The binder covers an exposed β-sheet face of ThiS, a thiamine biosynthesis protein from bacterium B17, along with the neighbouring loops, the edge of a short helix and the C-terminal tail. This surface mixes nonpolar side chains with charged ones. Every structure and outcome here comes from prediction, and none has been measured.

The target sequence is: MKLVVNGNQYEHNGEGTISSLLGELQIECTKAAVMVNDSVVKRDQHSSAGLKPGDRVEILTFAAGG

The starting binder, an antibody Fv, is: VH: QVQLQQPGAELVQPGTSVRLSCKASGYTFTDYIMHWVKQRPGQGLEWIGEIDPDNGNTNYNEKFKTKATLTVDKSSSTAYMQLSSLTSEDSAVYYCTRSDKLGYPFPYWGQGTLVTVSA VL: DIQMTQSPASLSASVGETVTITCRASGNVGIYLAWYQQKQGKSPQLLVYNLDFLADGVPSRFSGSESGTQYSLKINSLQPEDFGSYYCQHYRDGRWTFGSGTKLELK

Predicted starting complex, target first:
């Protein structure tokens, strides 16, 4: 399905969950904050929350320290 | 360890300019964004602006666009902020603080420079 | 610009109490939210970033949350070292805005 991830067009080829999207992007699930269409999705819902074609996904990761 | 070193105080006269320094150590200076924050005595925090040390690109709070000028010296890992046309409203503590280029919080802060503009 | 209205401006509490500090945003800032602690005469310290992640070394008695455009910092079982000032901050769309602050004082 086609998504917009951090402002860029992205073709998601996984199960259509936030967890599968993070896995495709090689982003550690425990270190990601996610919004879908301007709504926060809590980390305990990442494996159950479904994505739809055209969804706008914003992902923040933060590596602590220098 | 990450350190941002600032002078403790600057005493300056109205109508003049001052250049504040922030010397970074313990990390790769050009990999992170440097920010400046103002705090008047007993008041809250105000974001002044940011500079990317790798390319010199700046972004300013509109309130400070004519007051502050941000620069860097890559060879000394030092960020600078020049404050122009000083008035008593510029008397404050000025912090430098660092963010990464992803997920922009401020985990490291300098100790602040107290600028006193004396009449 | 999205403004952050922080409340209360000051709060008195005893050691062992649970307190909540709130910021209301004039627009949606979502996950682009942080909380800072500032002790008297010291620089601010990051507590919470990206809405609800604890910064390194921050005890688990601190937590961040949201409901709509309202963002909260909760401190369970206050300790003596928790007294000081607290600031929210948003950083959505290259805009950096601090809340007005909450002074947390020992009763």
């Amino acid at each position: 399905m086609k998504l917009v991830v951090n402002g860029n067009q992205y073709e998601h080829n996984g199960e259509g969950t936030i967890s599968s999207l993070l896995g495709e992007l090689q982003i550690e699930c425990t270190k990601a904050a996610v919004m879908v269409n301007d709504s926060v999705v809590k980390r305990d819902q990442h494996s159950s929350a479904g994505l739809k074609p055209g969804d706008r996904v914003e992902i923040l990761t933060f590596a602590a320290g220098g | 360890q990450v350190q941002l070193q600032q002078p403790g105080a600057e005493l300056v006269q109205p109508g003049t300019s001052v250049r504040l320094s922030c010397k970074a150590s313990g990390y790769t200076f050009t990999d992170y964004i440097m920010h400046w924050v103002k705090q008047r005595p007993g008041q809250g925090l105000e974001w002044i602006g940011e500079i990317d040390p790798d390319n010199g690109n700046t972004n300013y709070n509109e309130k400070f666009k004519t007051k502050a000028t941000l620069t860097v010296d890559k060879s000394s890992s030092t960020a600078y902020m020049q404050l122009s046309s000083l008035t008593s409203e510029d008397s404050a503590v000025y912090y430098c603080t660092r963010s990464d280029k992803l997920g922009y919080p401020f985990p490291y802060w300098g100790q602040g420079t107290l600028v006193t503009v004396s009449a | 610009d999205i403004q952050m209205t922080q409340s209360p401006a000051s709060l008195s509490a005893s050691v062992g109490e649970t307190v909540t500090i709130t910021c209301r945003a004039s627009g949606n800032v979502g996950i682009y939210l942080a909380w800072y602690q500032q002790k008297q005469g010291k620089s601010p310290q990051l507590l919470v970033y990206n809405l609800d992640f604890l910064a390194d070394g921050v005890p688990s008695r601190f937590s961040g949350s949201e409901s709509g455009t309202q963002y909260s910092l909760k401190i369970n079982s206050l300790q003596p070292e928790d007294f000081g000032s607290y600031y929210c901050q948003h950083y959505r769309d290259g805009r950096w805005t601090f809340g007005s602050g909450t002074k947390l004082e020992l009763k």

Numbering runs sequentially along each chain, and binder residues are labelled heavy or light. Each variant is built on and compared with the template, meaning the best design so far.

## Variant 1: light D52G/Y91T

The binder with light D52G/Y91T is predicted to fall far short of the template. Light D52, in CDR-L2, forms a salt bridge with target R43, while light Y91, in CDR-L3, only grazes target L60. The variant has no reliable pose. Glycine cannot pair with arginine, a plausible cause, although the threonine may contribute.

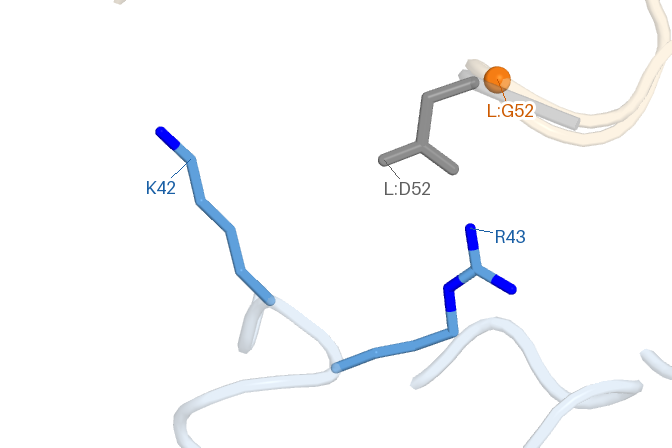
Light D52G near target K42 and R43, with the old side chain gray, the new one orange and target residues blue. Each close-up shows one of several predicted models, with close polar atoms joined by dashes; some don't hold up in repeat predictions, and the text doesn't count them.

## Variant 2: light D52Y/Y91Q

If we introduce light D52Y/Y91Q, we see much looser predicted binding, again without a dependable pose. Tyrosine offers bulk but no negative charge for target R43. Because light Y91 also changes again, we cannot separate the two positions.

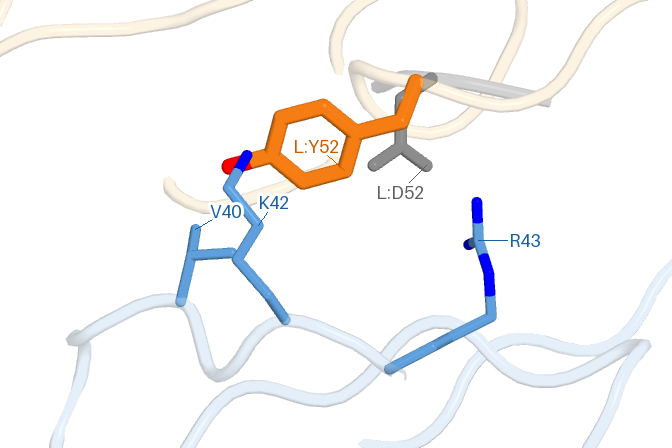
Light D52Y, laid onto the template's pose, near target V40, K42 and R43.

## Variant 3: heavy I33N/Y104R

The binder is changed by heavy I33N/Y104R, and predicted binding improves. Neither original residue touches the target steadily, nor does the new asparagine in CDR-H1. Heavy R104, in CDR-H3, now lies against target L60, as arginine's long aliphatic stem allows, and light N50 gains a hydrogen bond to the backbone of target T61. These contacts may explain the gain, but neither substitution is tested alone. Both enter the template.

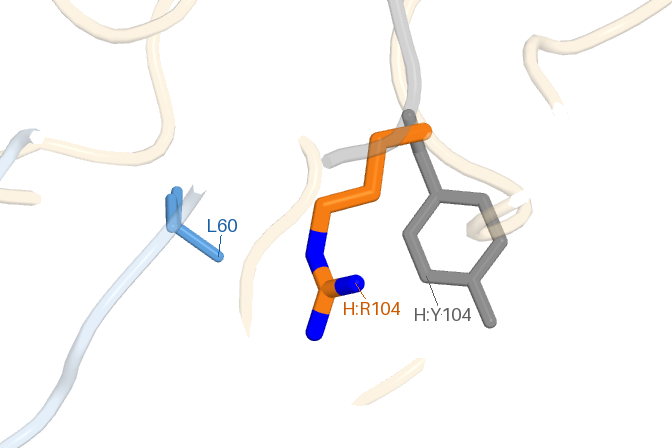
Heavy Y104R beside target L60.

## Variant 4: light N28Y/D52N

Light N28Y/D52N is a large predicted regression from the template. Light N28, in CDR-L1, hydrogen-bonds to the backbone of target D38, and a bulky tyrosine is unlikely to keep that geometry. Asparagine at light 52 preserves aspartate's shape but drops the charge facing target R43. Either change could explain why no clear pose emerges.

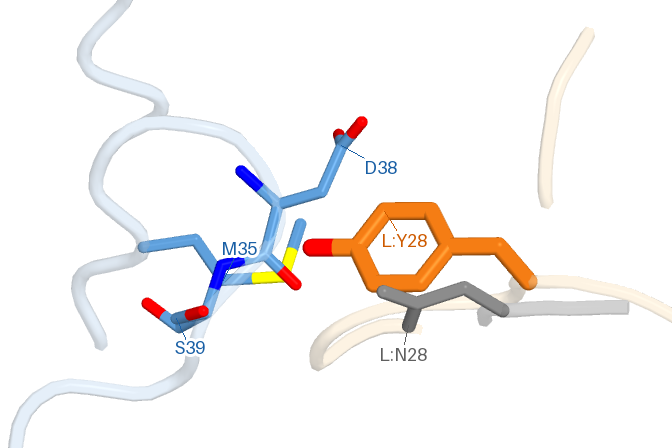
Light N28Y, laid onto the template's pose, near target M35, D38 and S39.

## Variant 5: heavy P105G/light F53W

Here is what heavy P105G/light F53W does: it sharply lowers predicted affinity. Light F53, in CDR-L2, rests against target K31, A32, A33 and R43, where tryptophan's larger ring system may not fit. Heavy P105 has no steady contact, but swapping proline for glycine could loosen CDR-H3. The modelled complex becomes too uncertain to tell these effects apart.

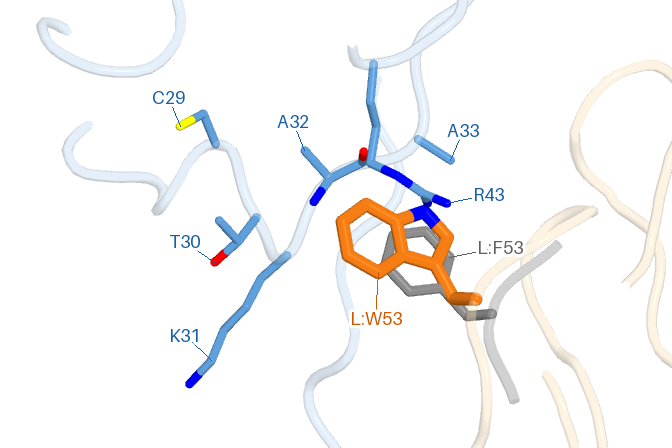
Light F53W near target K31, A32, A33 and R43.

## Variant 6: heavy K101M

With the template as the baseline, heavy K101M greatly lowers predicted affinity. The lysine, in CDR-H3, has no steady target contact, whereas the methionine sits against target A63 and forms a backbone-to-backbone hydrogen bond with it. The contacts do not explain the loss, so gaining one is no guarantee of a better design.

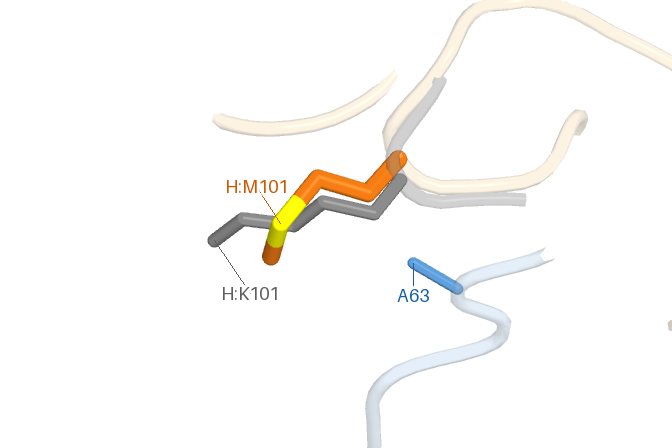
Heavy K101M beside target A63.

## Variant 7: heavy D54E/light G94N

The binder with heavy D54E/light G94N is predicted to outbind the template. Neither position, in CDR-H2 and CDR-L3 respectively, contacts the target steadily before or after. An indirect effect on loop shape is possible, but the contacts offer no explanation. Both substitutions are carried forward.

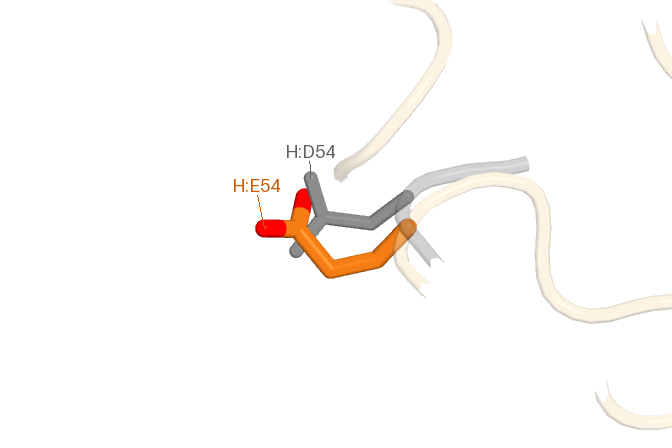
Heavy D54E, with no target residue close enough to draw.

## Variant 8: light Y32L/Y91G

If we introduce light Y32L/Y91G, predicted binding becomes far looser. Light Y32, in CDR-L1, lies against target M35, E58 and L60 and hydrogen-bonds to E58. Leucine stays nonpolar but lacks both ring and hydroxyl, while glycine removes the light Y91 ring near target L60. Together they may hollow out this patch, and no convincing pose remains.

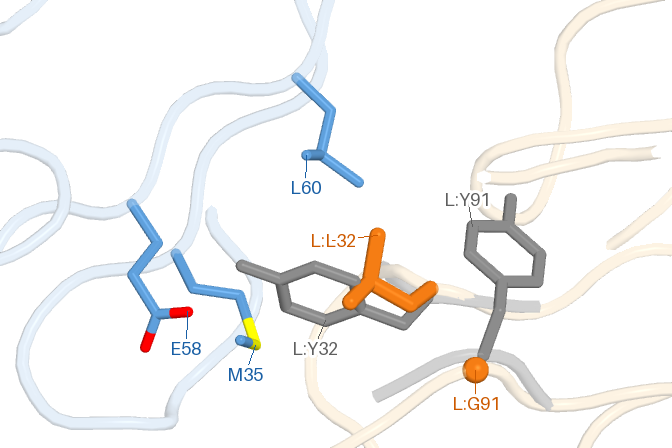
Light Y32L/Y91G, laid onto the template's pose, near target M35, E58 and L60.

## Variant 9: light F53W/R92K

The binder is changed by light F53W/R92K. What follows is a severe drop in predicted binding, with no settled pose. Light R92, in CDR-L3, forms salt bridges with target D38 and E58; lysine keeps the charge but lacks the broad guanidinium group suited to spanning carboxylates. Tryptophan may again crowd the surface around target K31 to A33, but it is not tested alone.

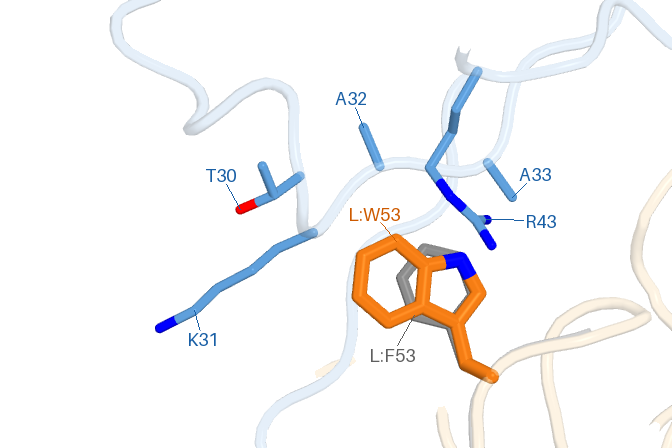
Light F53W, laid onto the template's pose, near target K31, A32, A33 and R43.

## Variant 10: light G30V/N50Y

For light G30V/N50Y, the prediction is a steep regression from the template. Light G30, in CDR-L1, just brushes target M35 and V40. Light N50, in CDR-L2, touches target L60 and hydrogen-bonds to the backbone of T61. Both substitutions add bulk close to the target, so crowding could explain why the pose becomes uncertain.

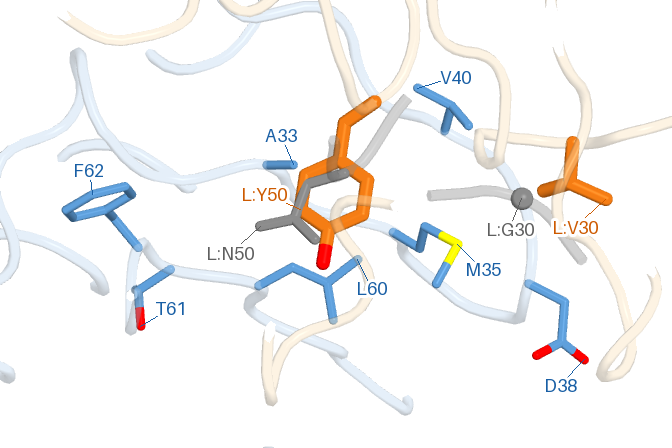
Light N50Y and G30V near target M35, V40, L60 and T61.

## Variant 11: light N50R/F53M

Here is the predicted effect of light N50R/F53M: affinity falls a long way, and the binder cannot be placed reliably. Arginine is probably too long to reproduce the light N50 hydrogen bond to target T61. Flexible methionine replaces the flat ring lying against target K31 to A33 and R43. Either loss could be responsible.

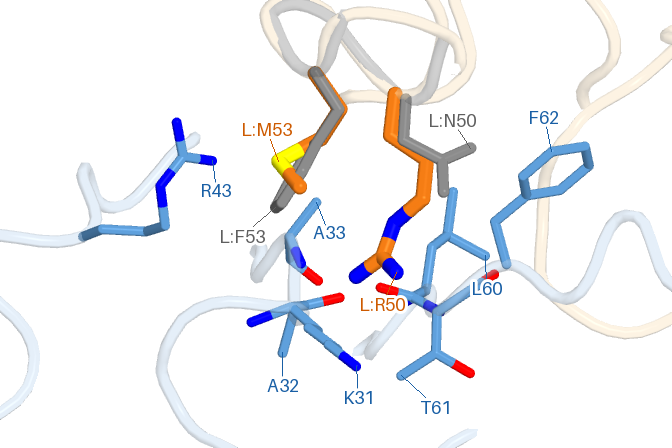
Light N50R/F53M, laid onto the template's pose, near target A33, R43, L60 and T61.

## Variant 12: light Y32V

Relative to the template, light Y32V strongly lowers predicted affinity and leaves no trustworthy pose. This substitution stands alone, so we can attribute the loss to light 32. Valine is probably too short to cover target M35 and L60, and it cannot hydrogen-bond to E58. Being nonpolar is apparently not enough here.

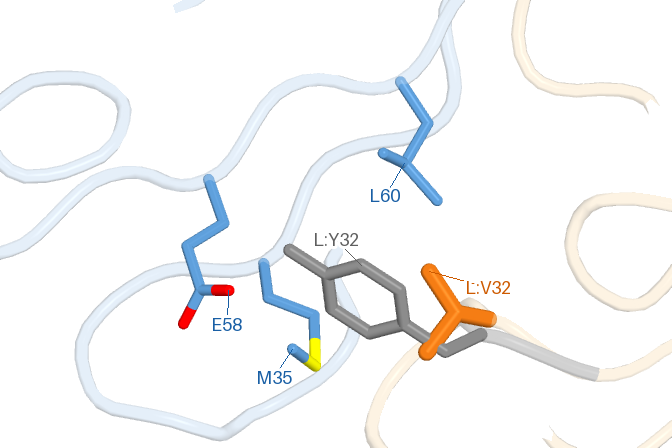
Light Y32V, laid onto the template's pose, near target M35, E58 and L60.

## Variant 13: light I31R

The binder with light I31R is predicted to underperform the template by a wide margin. Light I31, in CDR-L1, nestles among target A33, V34, M35, V40 and L60. Arginine would push a long, charged side chain into this hydrophobic patch, which likely explains the absence of a stable modelled pose.

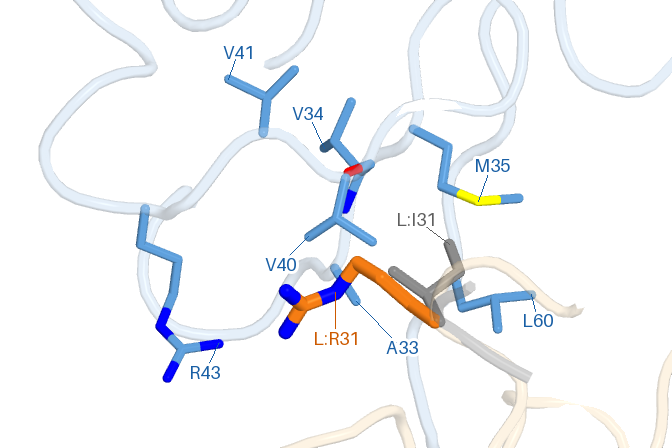
Light I31R, laid onto the template's pose, near target A33, V34, M35, V40 and L60.

## Variant 14: light R92I

If we introduce light R92I, we can expect much looser binding. The arginine's salt bridges with target D38 and E58 disappear, and isoleucine makes no steady contact in their place. This single substitution suggests that the acidic patch needs a positively charged partner.

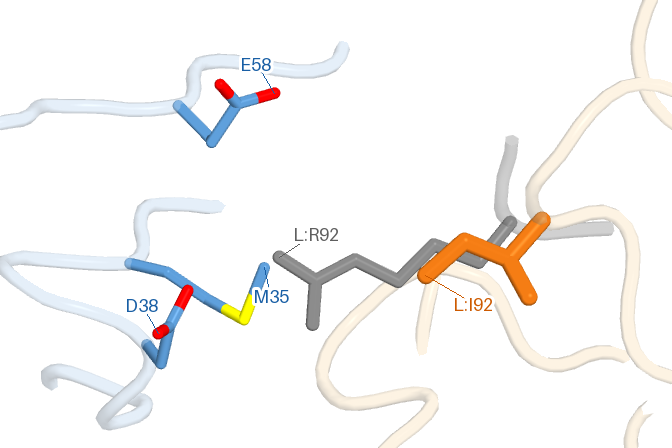
Light R92I near target M35, D38 and E58.

## Variant 15: heavy L102Y

The binder is changed by heavy L102Y, and predicted binding strengthens. The leucine, in CDR-H3, has no steady target contact, while the tyrosine lies against target T61 and F62. Its longer, aromatic side chain seems to reach a part of the tail that leucine misses. This substitution joins the template.

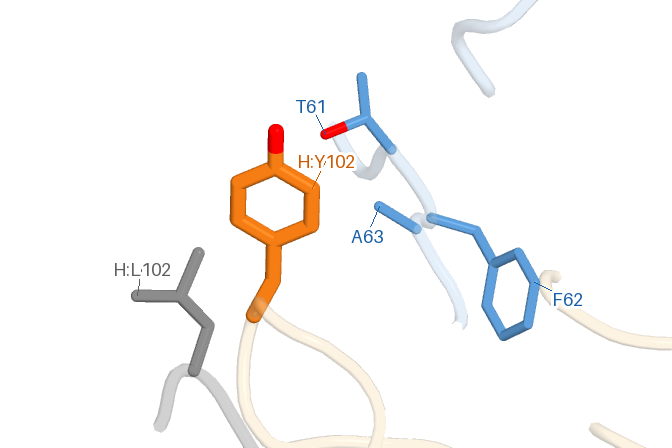
Heavy L102Y beside target T61, F62 and A63, with the earlier binder laid onto the new pose.

## Variant 16: heavy D100Y/light Y32F

Heavy D100Y/light Y32F is a major predicted regression from the template. At heavy 100, in CDR-H3, tyrosine still touches target F62 but loses aspartate's hydrogen bond to the backbone of A63. Light F32 still covers target M35 and L60 but has no hydroxyl for E58.

Heavy R98 also loses its hydrogen bond to the backbone of target A64, and heavy K101 loses its packing and backbone hydrogen bond with A63, contacts the template has by now acquired. Retained packing apparently cannot offset these losses, though we cannot apportion them between the substitutions.

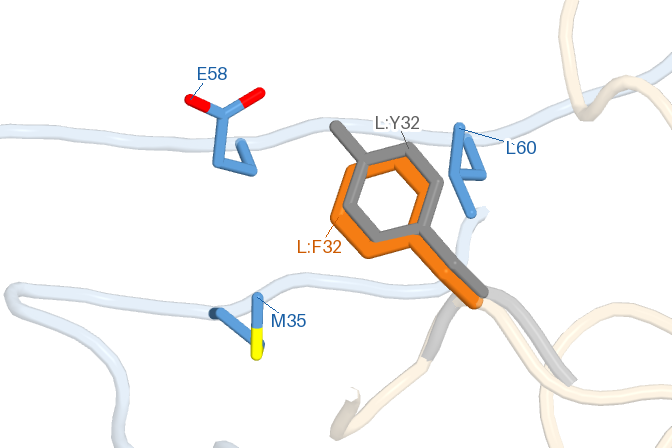
Light Y32F near target M35, E58 and L60.

## The final design

The best design is variant 15, carrying heavy I33N/D54E/L102Y/Y104R and light G94N. It is predicted to bind far better than the start, with a confidently modelled interface.

Its sequence is: VH: QVQLQQPGAELVQPGTSVRLSCKASGYTFTDYNMHWVKQRPGQGLEWIGEIDPENGNTNYNEKFKTKATLTVDKSSSTAYMQLSSLTSEDSAVYYCTRSDKYGRPFPYWGQGTLVTVSA VL: DIQMTQSPASLSASVGETVTITCRASGNVGIYLAWYQQKQGKSPQLLVYNLDFLADGVPSRFSGSESGTQYSLKINSLQPEDFGSYYCQHYRDNRWTFGSGTKLELK

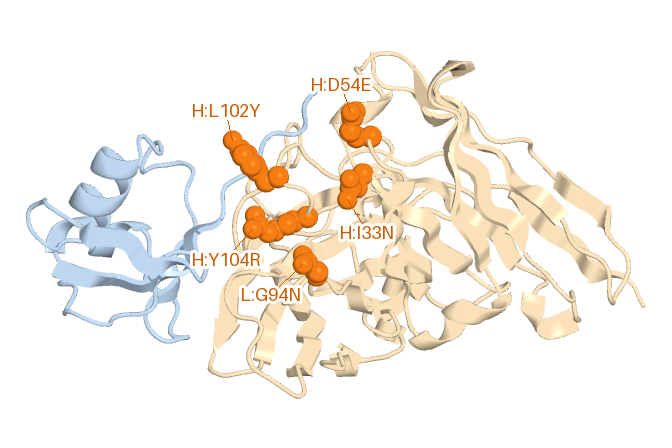
The final complex, with the target pale blue, the binder pale orange and side chains that differ from the start shown as orange spheres.

## What this target wants

On the sheet, the predictions favor a compact hydrophobic side chain at light 31, against target A33 to M35, V40 and L60. Beside it they favor tyrosine at light 32, covering target M35 and L60 while hydrogen-bonding to E58, and arginine at light 92, facing target D38. They also favor keeping light D52 for target R43, light F53 against target K31 to A33, and light N28 and N50 for backbone hydrogen bonds, although those positions change only in pairs.

Along the tail, they favor an aromatic residue at heavy 102 against target T61 and F62, with heavy R98, D100 and K101 holding the backbone from A63 to G65. Heavy R104 against target L60 accompanies a gain, without proof that it causes it.

The changes they disfavor are charge at light 31, smaller aliphatic residues at light 32, a nonpolar residue at light 92 and methionine at heavy 101. More tentatively, avoid losing the charge at light 52, replacing light Y91 or adding bulk at light 30, 50 and 53. Every predicted gain comes from positions that previously lacked steady target contact, with the light chain's existing contact residues left intact.